The target was a bacterial acylphosphatase: MATHLHITGIVQGVGYRASFDAEARRLNLSGWVRNRRDGSVEALVDGPAEAIENIIAWSRRGPSLARVTDVHVSVVDSPPPHPGRFEVLPTA

The starting binder was a nanobody, numbered sequentially along its chain: QWQLVESGGGLVQAGGSLRLSCTASGFTFPIFMMGWYRQTAGNEREWVAFIFSRGLKVYADSVEGRFTISRDNAKNTVYLQMNSLKPEDTAVYYCAARELSRGPRSSPLYWGQGTPVTVSS

Co-folded model of the target and the binder:
Amino acid sequence: MATHLHITGIVQGVGYRASFDAEARRLNLSGWVRNRRDGSVEALVDGPAEAIENIIAWSRRGPSLARVTDVHVSVVDSPPPHPGRFEVLPTA
Amino acid sequence: QWQLVESGGGLVQAGGSLRLSCTASGFTFPIFMMGWYRQTAGNEREWVAFIFSRGLKVYADSVEGRFTISRDNAKNTVYLQMNSLKPEDTAVYYCAARELSRGPRSSPLYWGQGTPVTVSS
Repeated sequence: MATHLHITGIVQGVGYRASFDAEARRLNLSGWVRNRRDGSVEALVDGPAEAIENIIAWSRRGPSLARVTDVHVSVVDSPPPHPGRFEVLPTA
Repeated sequence: QWQLVESGGGLVQAGGSLRLSCTASGFTFPIFMMGWYRQTAGNEREWVAFIFSRGLKVYADSVEGRFTISRDNAKNTVYLQMNSLKPEDTAVYYCAARELSRGPRSSPLYWGQGTPVTVSS
């Protein structure tokens, strides 16, 4: 299982995806982050529970230029991310 | 040896309510994440709700607004208040838990024995 985030607001073109990647790596999370063509950011994370809670809290704030209006959190049964790796995926 | 013990399942009419509970005991490390999955016959288990140790609650779309998860950390007990029950909520409900990680990776998900819930029309 993994934790899925769907992030909406002014979150593209403001360094959000790159900042999310840096924060996830700092927290030793596995998973990925990507922009969506509808303007949202999508991420999948797994790792230590405190790290998951911390990245969710961070995601509601984002970098200074972002304006996050919502973070929808869910659990998915998708194949787990590459253990020990965090990736920026192409825009989908 | 560790245990996850569910209770509170039963038969209820559609529109009714049930409260499930699950108590964790015998784990080596603190339980940081507890919640519920459910399974209908012939199908894989699906997640229902989780609560993290700091109180973050997450719900499946199909139950959000009807189900409420809560936790008593002193008793290592999680509760699922199920309101406005529908026949489609009929399943075996499994308590699930994760111990605090023993390293940088997530710990495995542990399962209870299950408590059956039947919602009649």

Nothing here was measured: every structure and every effect on binding was predicted by computation.

The F52L/R98E variant was predicted to lose much of the starting binder's affinity. Originally, F52 in CDR2 lay against I52 and E53 on a target helix, while R98 in CDR3 touched target M1 and formed a salt bridge with target D46. The variant could not be placed reliably, so its contacts were unknown. Removing the aromatic ring or bringing a negative charge toward D46 could each have hurt. The starting binder remained the parent sequence.

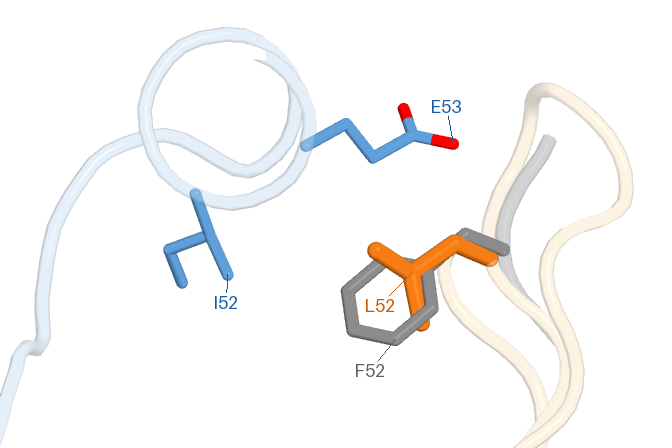
F52L near target I52 and E53, overlaid on the parent's pose, with the old side chain gray, the new one orange and target residues blue. Throughout, dashed lines are the polar contacts of just the one model drawn; some don't hold up in repeat predictions, and the text doesn't count them.

Applied together, M33V, V58K and P104V were predicted to be highly detrimental to binding. In the parent, M33 in CDR1 rested on target M1, V58 in CDR2 met V73 on a target strand, and P104 in CDR3 only grazed the surface. No dependable binding arrangement emerged for the variant. A charged lysine at a hydrophobic contact was a plausible cause, though it was not tested alone.

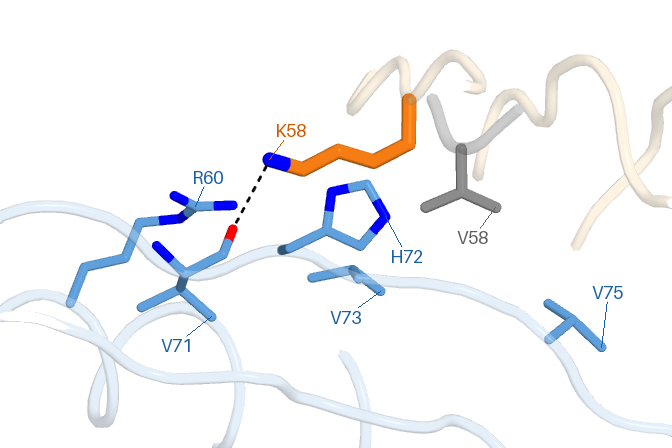
V58K with target R60, V71, H72, V73 and V75.

In the computational screen, S53R with P104D was predicted to leave binding about unchanged. Binder position 53, in CDR2, only brushed target E53 as either serine or arginine, so the added charge found no steady partner. The new D104 settled against target N28 and binder F32 reached target E53, but binder R54 lost its hydrogen bond to the backbone of target E50. These changes may have cancelled out, and neither replacement was kept.

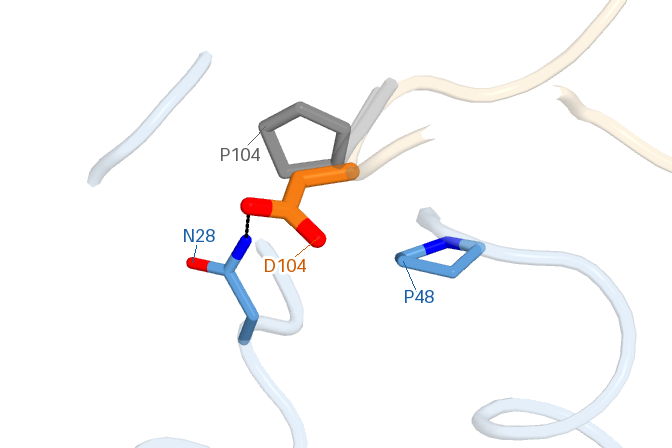
P104D with target N28 and P48.

In the L56I/L100A/P104E variant, the binder's modelled hold on the target was far stronger, and this became the parent sequence. The replaced residues explained little. Binder position 56 in CDR2 met the target's own I56 before and after, while A100 and E104 in CDR3 only skimmed target A49 and P48, respectively. Elsewhere, binder Y37 gained contact with target M1 and a hydrogen bond to target D77, and binder F32 reached target I52, although binder F50, F52 and R54 gave up contacts. The interface may have settled differently, but no single replacement could be credited.

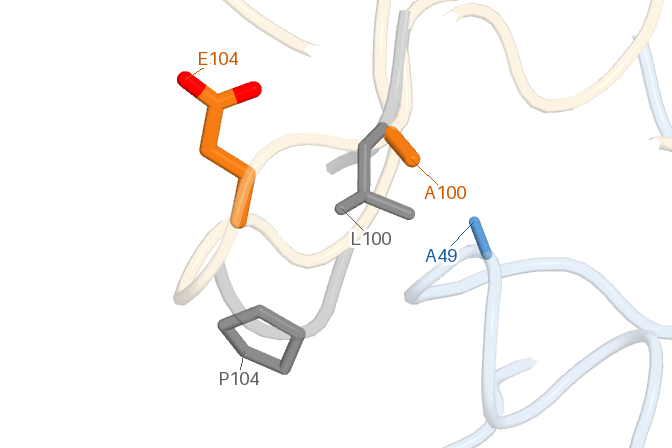
P104E and L100A with target A49, the earlier binder overlaid on the variant's pose.

Predicted binding with S53R and R105N worsened sharply. In this parent, binder S53 formed a hydrogen bond to target E53, which arginine did not preserve. Position 105 in CDR3 made only glancing contact before and after. Binder F32 also left target A49 and I52, and binder Y37 no longer rested on target M1. These losses probably outweighed some new CDR2 packing against the helix.

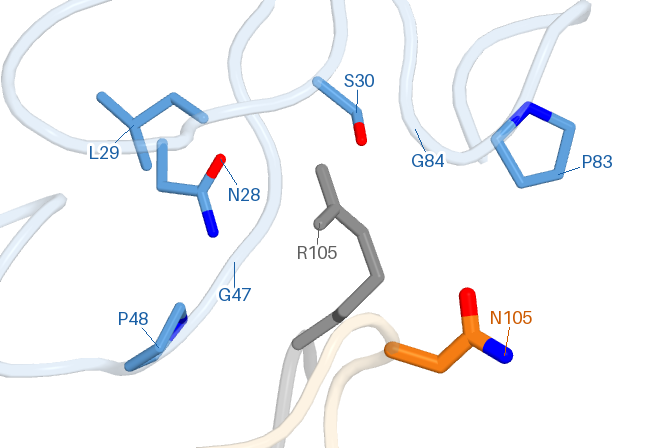
R105N with target N28, L29, S30, G47, P48, P83 and G84.

The F52Y/V58I variant was predicted to gain affinity, and both replacements entered the parent sequence. Binder F52 had touched target E53 and I56, whereas tyrosine covered A49, I52 and E53. Binder I58 kept valine's contact with target V73 but not with S74. Binder F50 regained target V75, and binder F32 shifted to target E50. Both replacements preserved side-chain character while adding a little bulk, which may have improved the fit against helix and strand.

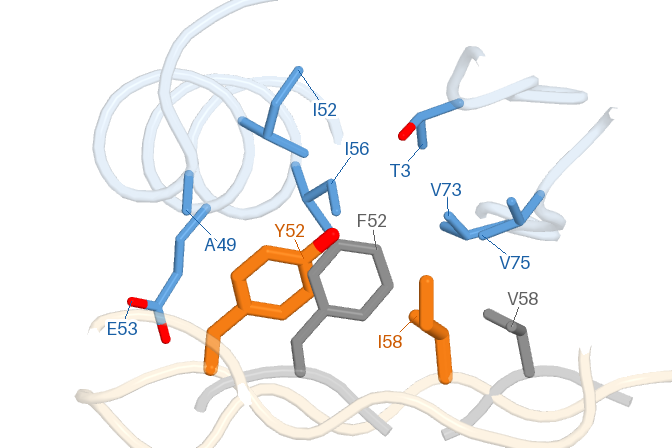
F52Y and V58I with target T3, A49, I52, E53, I56, V73 and V75.

Applied to this parent, Y52N, R105V and S106Y were predicted to be very damaging to binding. Binder Y52 had covered the helix and S106 in CDR3 had sat against target G47, with R105 at the fringe. The variant yielded no trustworthy complex. A small, polar asparagine probably could not replace the ring's broad surface, and tyrosine at 106 may have crowded the target loop.

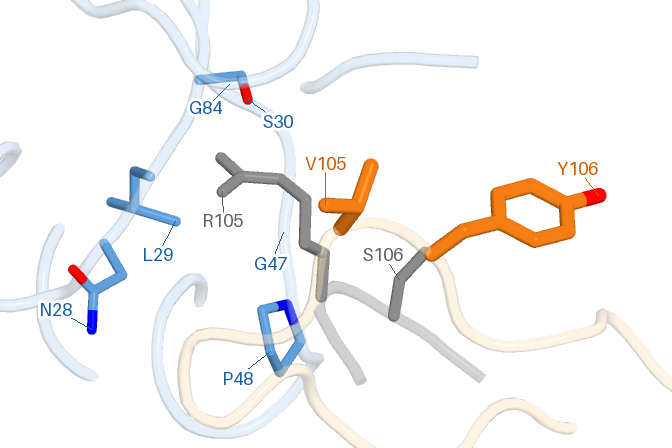
S106Y and R105V, overlaid on the parent's pose, with target N28, L29, S30, G47, P48 and G84.

In the screen, the CDR1 pair F32T and M33L was predicted to strengthen binding, and both were carried forward. Binder T32 lay against target E50, as phenylalanine had, and position 33 made only light contact before and after. Binder L109 lost its contact with target M1. A small polar residue may suit a glutamate neighbour better than a hydrophobic ring does, but the contacts did not explain the gain.

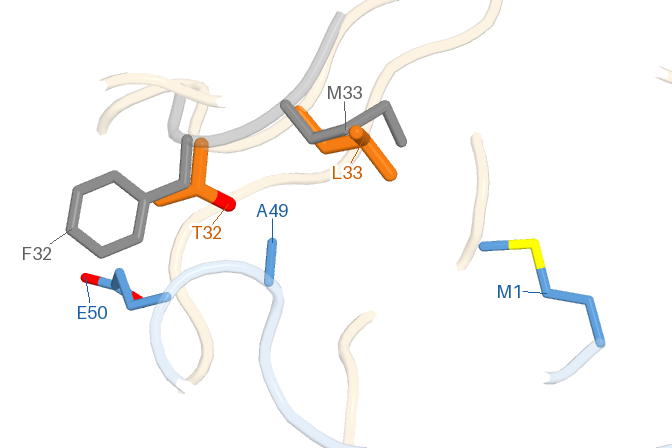
F32T and M33L with target M1, A49 and E50.

In the Y52V/S53K/G55R variant, the computed hold on the target was far weaker. The parent's Y52 spanned target A49, I52, E53 and I56, and the backbone of its G55 formed a hydrogen bond to target E53, which its S53 only brushed. The variant's position on the target was uncertain. Adding positive charge near the acidic helix apparently could not make up for losing the ring, the glycine or both.

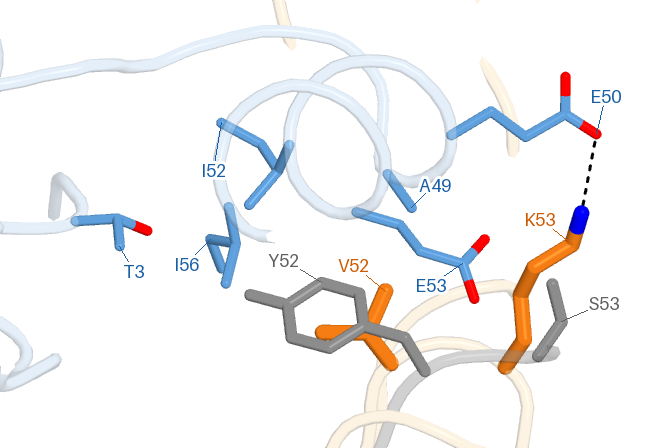
Y52V and S53K with target T3, A49, E50, I52, E53 and I56.

Predicted binding with Y52F and S53R held about level, and the parent sequence stayed. Binder F52 covered the same helical residues as tyrosine, suggesting that the ring mattered more than its hydroxyl. Binder R53 merely grazed target E50 and E53. Here serine had no hydrogen bond to lose, which may partly explain why S53R was tolerated better than when it accompanied R105N.

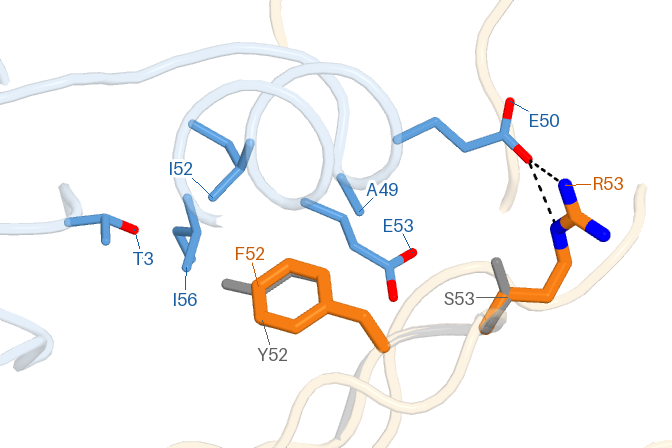
Y52F and S53R with target T3, A49, E50, I52, E53 and I56.

The R105S/S106T variant was expected to keep roughly the parent's affinity, and was not adopted. Binder position 105 remained marginal. Binder S106 had formed a hydrogen bond to the backbone of target G47, whereas threonine only skimmed target D46. Neither that bond nor the arginine's charge seemed essential.

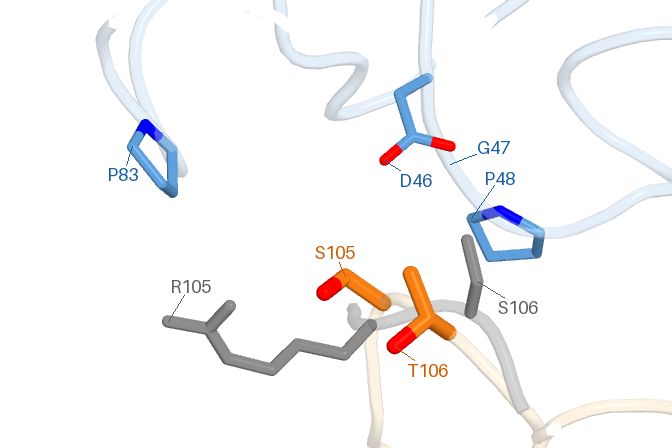
S106T and R105S with target D46, G47, P48 and P83.

Introduced together, G55R, S101M and R105Y were predicted to be strongly detrimental to binding. Binder R55 lacked glycine's backbone hydrogen bond to target E53, and neighbouring binder I56 lost both its own bond to E53 and its contact with target A57. In CDR3, M101 gave up serine's contact with target P48. Binder Y105 gained target P83 and binder R98 recovered its salt bridge with target D46, evidently without compensating. Glycine can adopt backbone angles that other residues resist, so replacing it may have distorted CDR2.

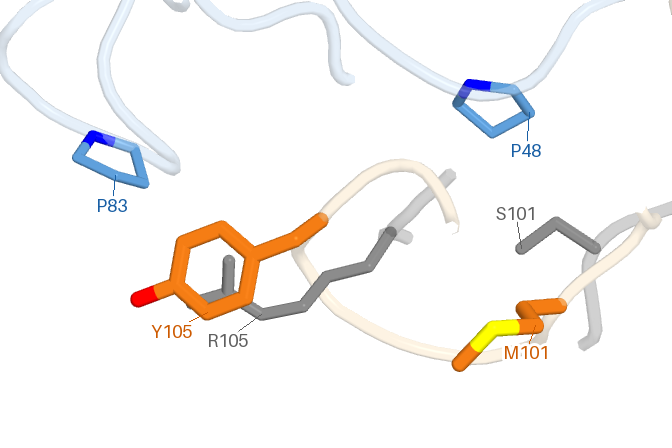
R105Y and S101M with target P48 and P83.

In the screen, Y52A with S101R was predicted to weaken binding greatly. Binder A52 retained only target E53 from the stretch of helix that tyrosine had covered, and R101 lost target P48 without finding another steady partner. Binder T32 and I56 also shed contacts. The salt bridge from binder R98 to target D46 again returned without rescuing the variant, suggesting that close packing counted for more.

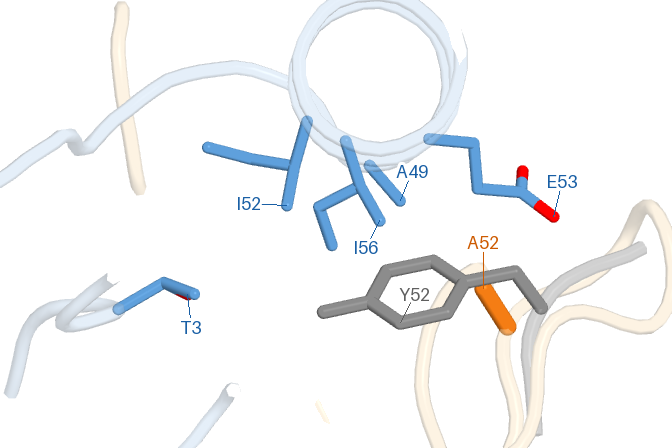
Y52A with target T3, A49, I52, E53 and I56.

In the F50W/I56K variant, the binder's predicted hold was much weaker. In the parent's CDR2, F50 lay against target M1 and V75, while I56 contacted target E53, I56 and A57. No reliable complex was obtained for the variant. Tryptophan may have been too large for its site, or lysine too polar for a partly hydrophobic face of the helix.

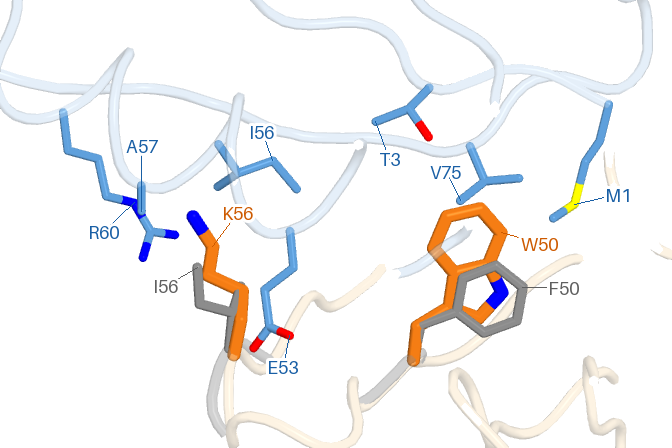
I56K and F50W, overlaid on the parent's pose, with target M1, T3, E53, I56, A57, R60 and V75.

Computed binding with Y52F, S101A and G103A stayed about the same, leaving the parent sequence in place. Phenylalanine again reproduced tyrosine's contacts. Binder A101 kept serine's contact with target P48, suggesting that a small side chain sufficed without a hydroxyl. Position 103 in CDR3 lost only a faint touch on that proline.

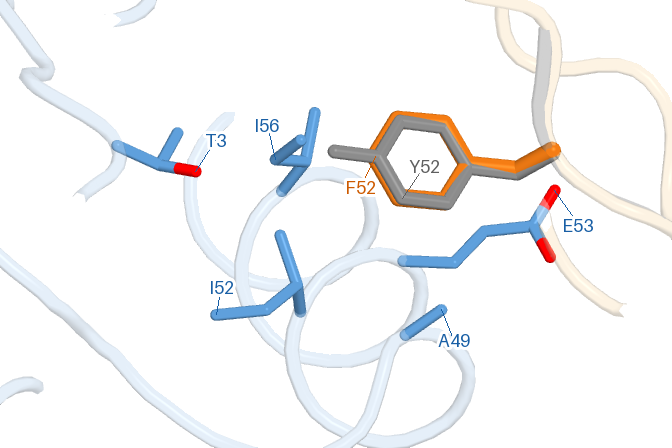
Y52F with target T3, A49, I52, E53 and I56.

The G55L/S101G variant was predicted to lose a great deal of affinity. Binder L55 lost the backbone hydrogen bond to target E53, and G101, lacking a side chain, scarcely reached target P48. As with G55R and S101M, both sites changed at once, so either could have accounted for the decline.

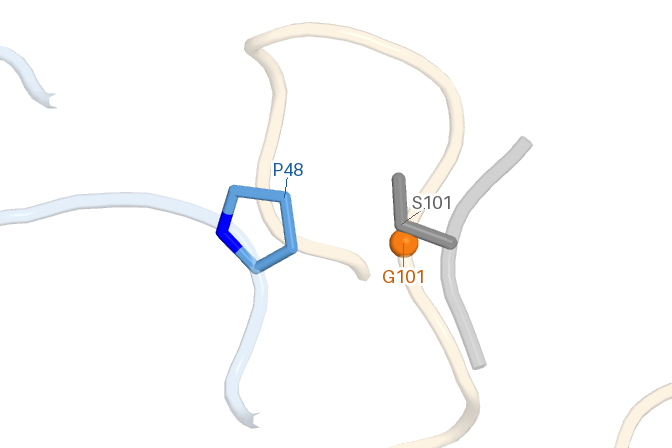
S101G with target P48.

Applied to the same parent, S53H, Y59M and E104V were predicted to be roughly neutral for binding, and were not retained. Binder positions 53 and 59 in CDR2 stayed in only light contact with target E53 and V73, respectively. Binder V104 settled against target N28 without evident benefit, and the glutamate's charge appeared dispensable.

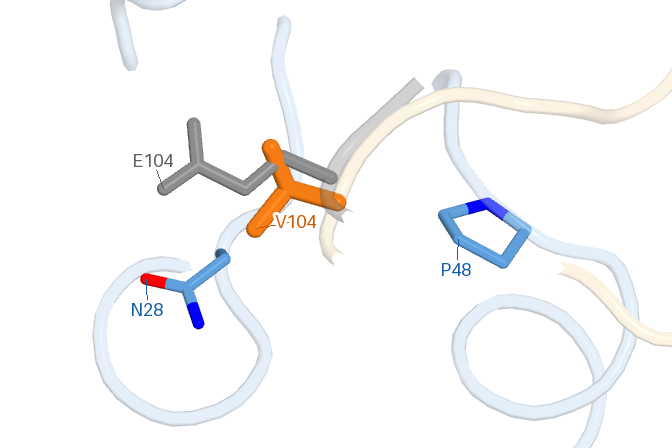
E104V with target N28 and P48.

The best design carried F32T, M33L, F52Y, L56I, V58I, L100A and P104E. Its complex was modelled with confidence, and it was predicted to bind far better than the starting binder. Its sequence was: QWQLVESGGGLVQAGGSLRLSCTASGFTFPITLMGWYRQTAGNEREWVAFIYSRGIKIYADSVEGRFTISRDNAKNTVYLQMNSLKPEDTAVYYCAAREASRGERSSPLYWGQGTPVTVSS

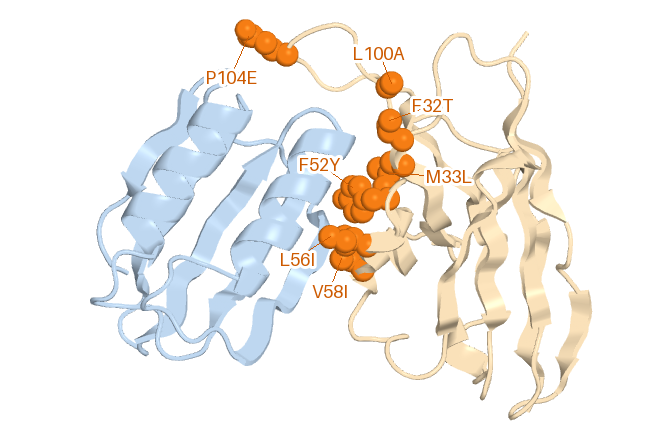
The whole final complex, with the target pale blue, the binder pale orange and side chains that differ from the start as orange spheres.

The predictions favored a binder whose CDR2 fitted closely against the target helix around E53. Binder position 52 called for an aromatic ring, either tyrosine or phenylalanine. Glycine at 55 and isoleucine at 56 supplied backbone hydrogen bonds to target E53, while binder R54 added a salt bridge to that residue and a hydrogen bond to target N54. Along the target's H72 to V75 strand, the best model placed the binder's hydrophobic F50 and I58, together with framework W47 and a hydrogen bond from framework D61. Binder W47, R54 and D61 were never varied, so their roles rested on modelled contacts alone.

Elsewhere on the binder, the predictions favored T32 paired with L33, and a small serine or alanine at 101 against target P48. Serine or threonine served at 106, while 53 and 104 accepted varied side chains in some combinations. The predictions argued against removing the ring at 52, replacing G55, putting lysine at 56 or 58, and using glycine or a long side chain at 101. F50W, R98E and S106Y also appeared only in variants predicted to bind far worse. Because replacements always came in groups, these preferences were inferences, firmest where several variants agreed, as at binder position 52.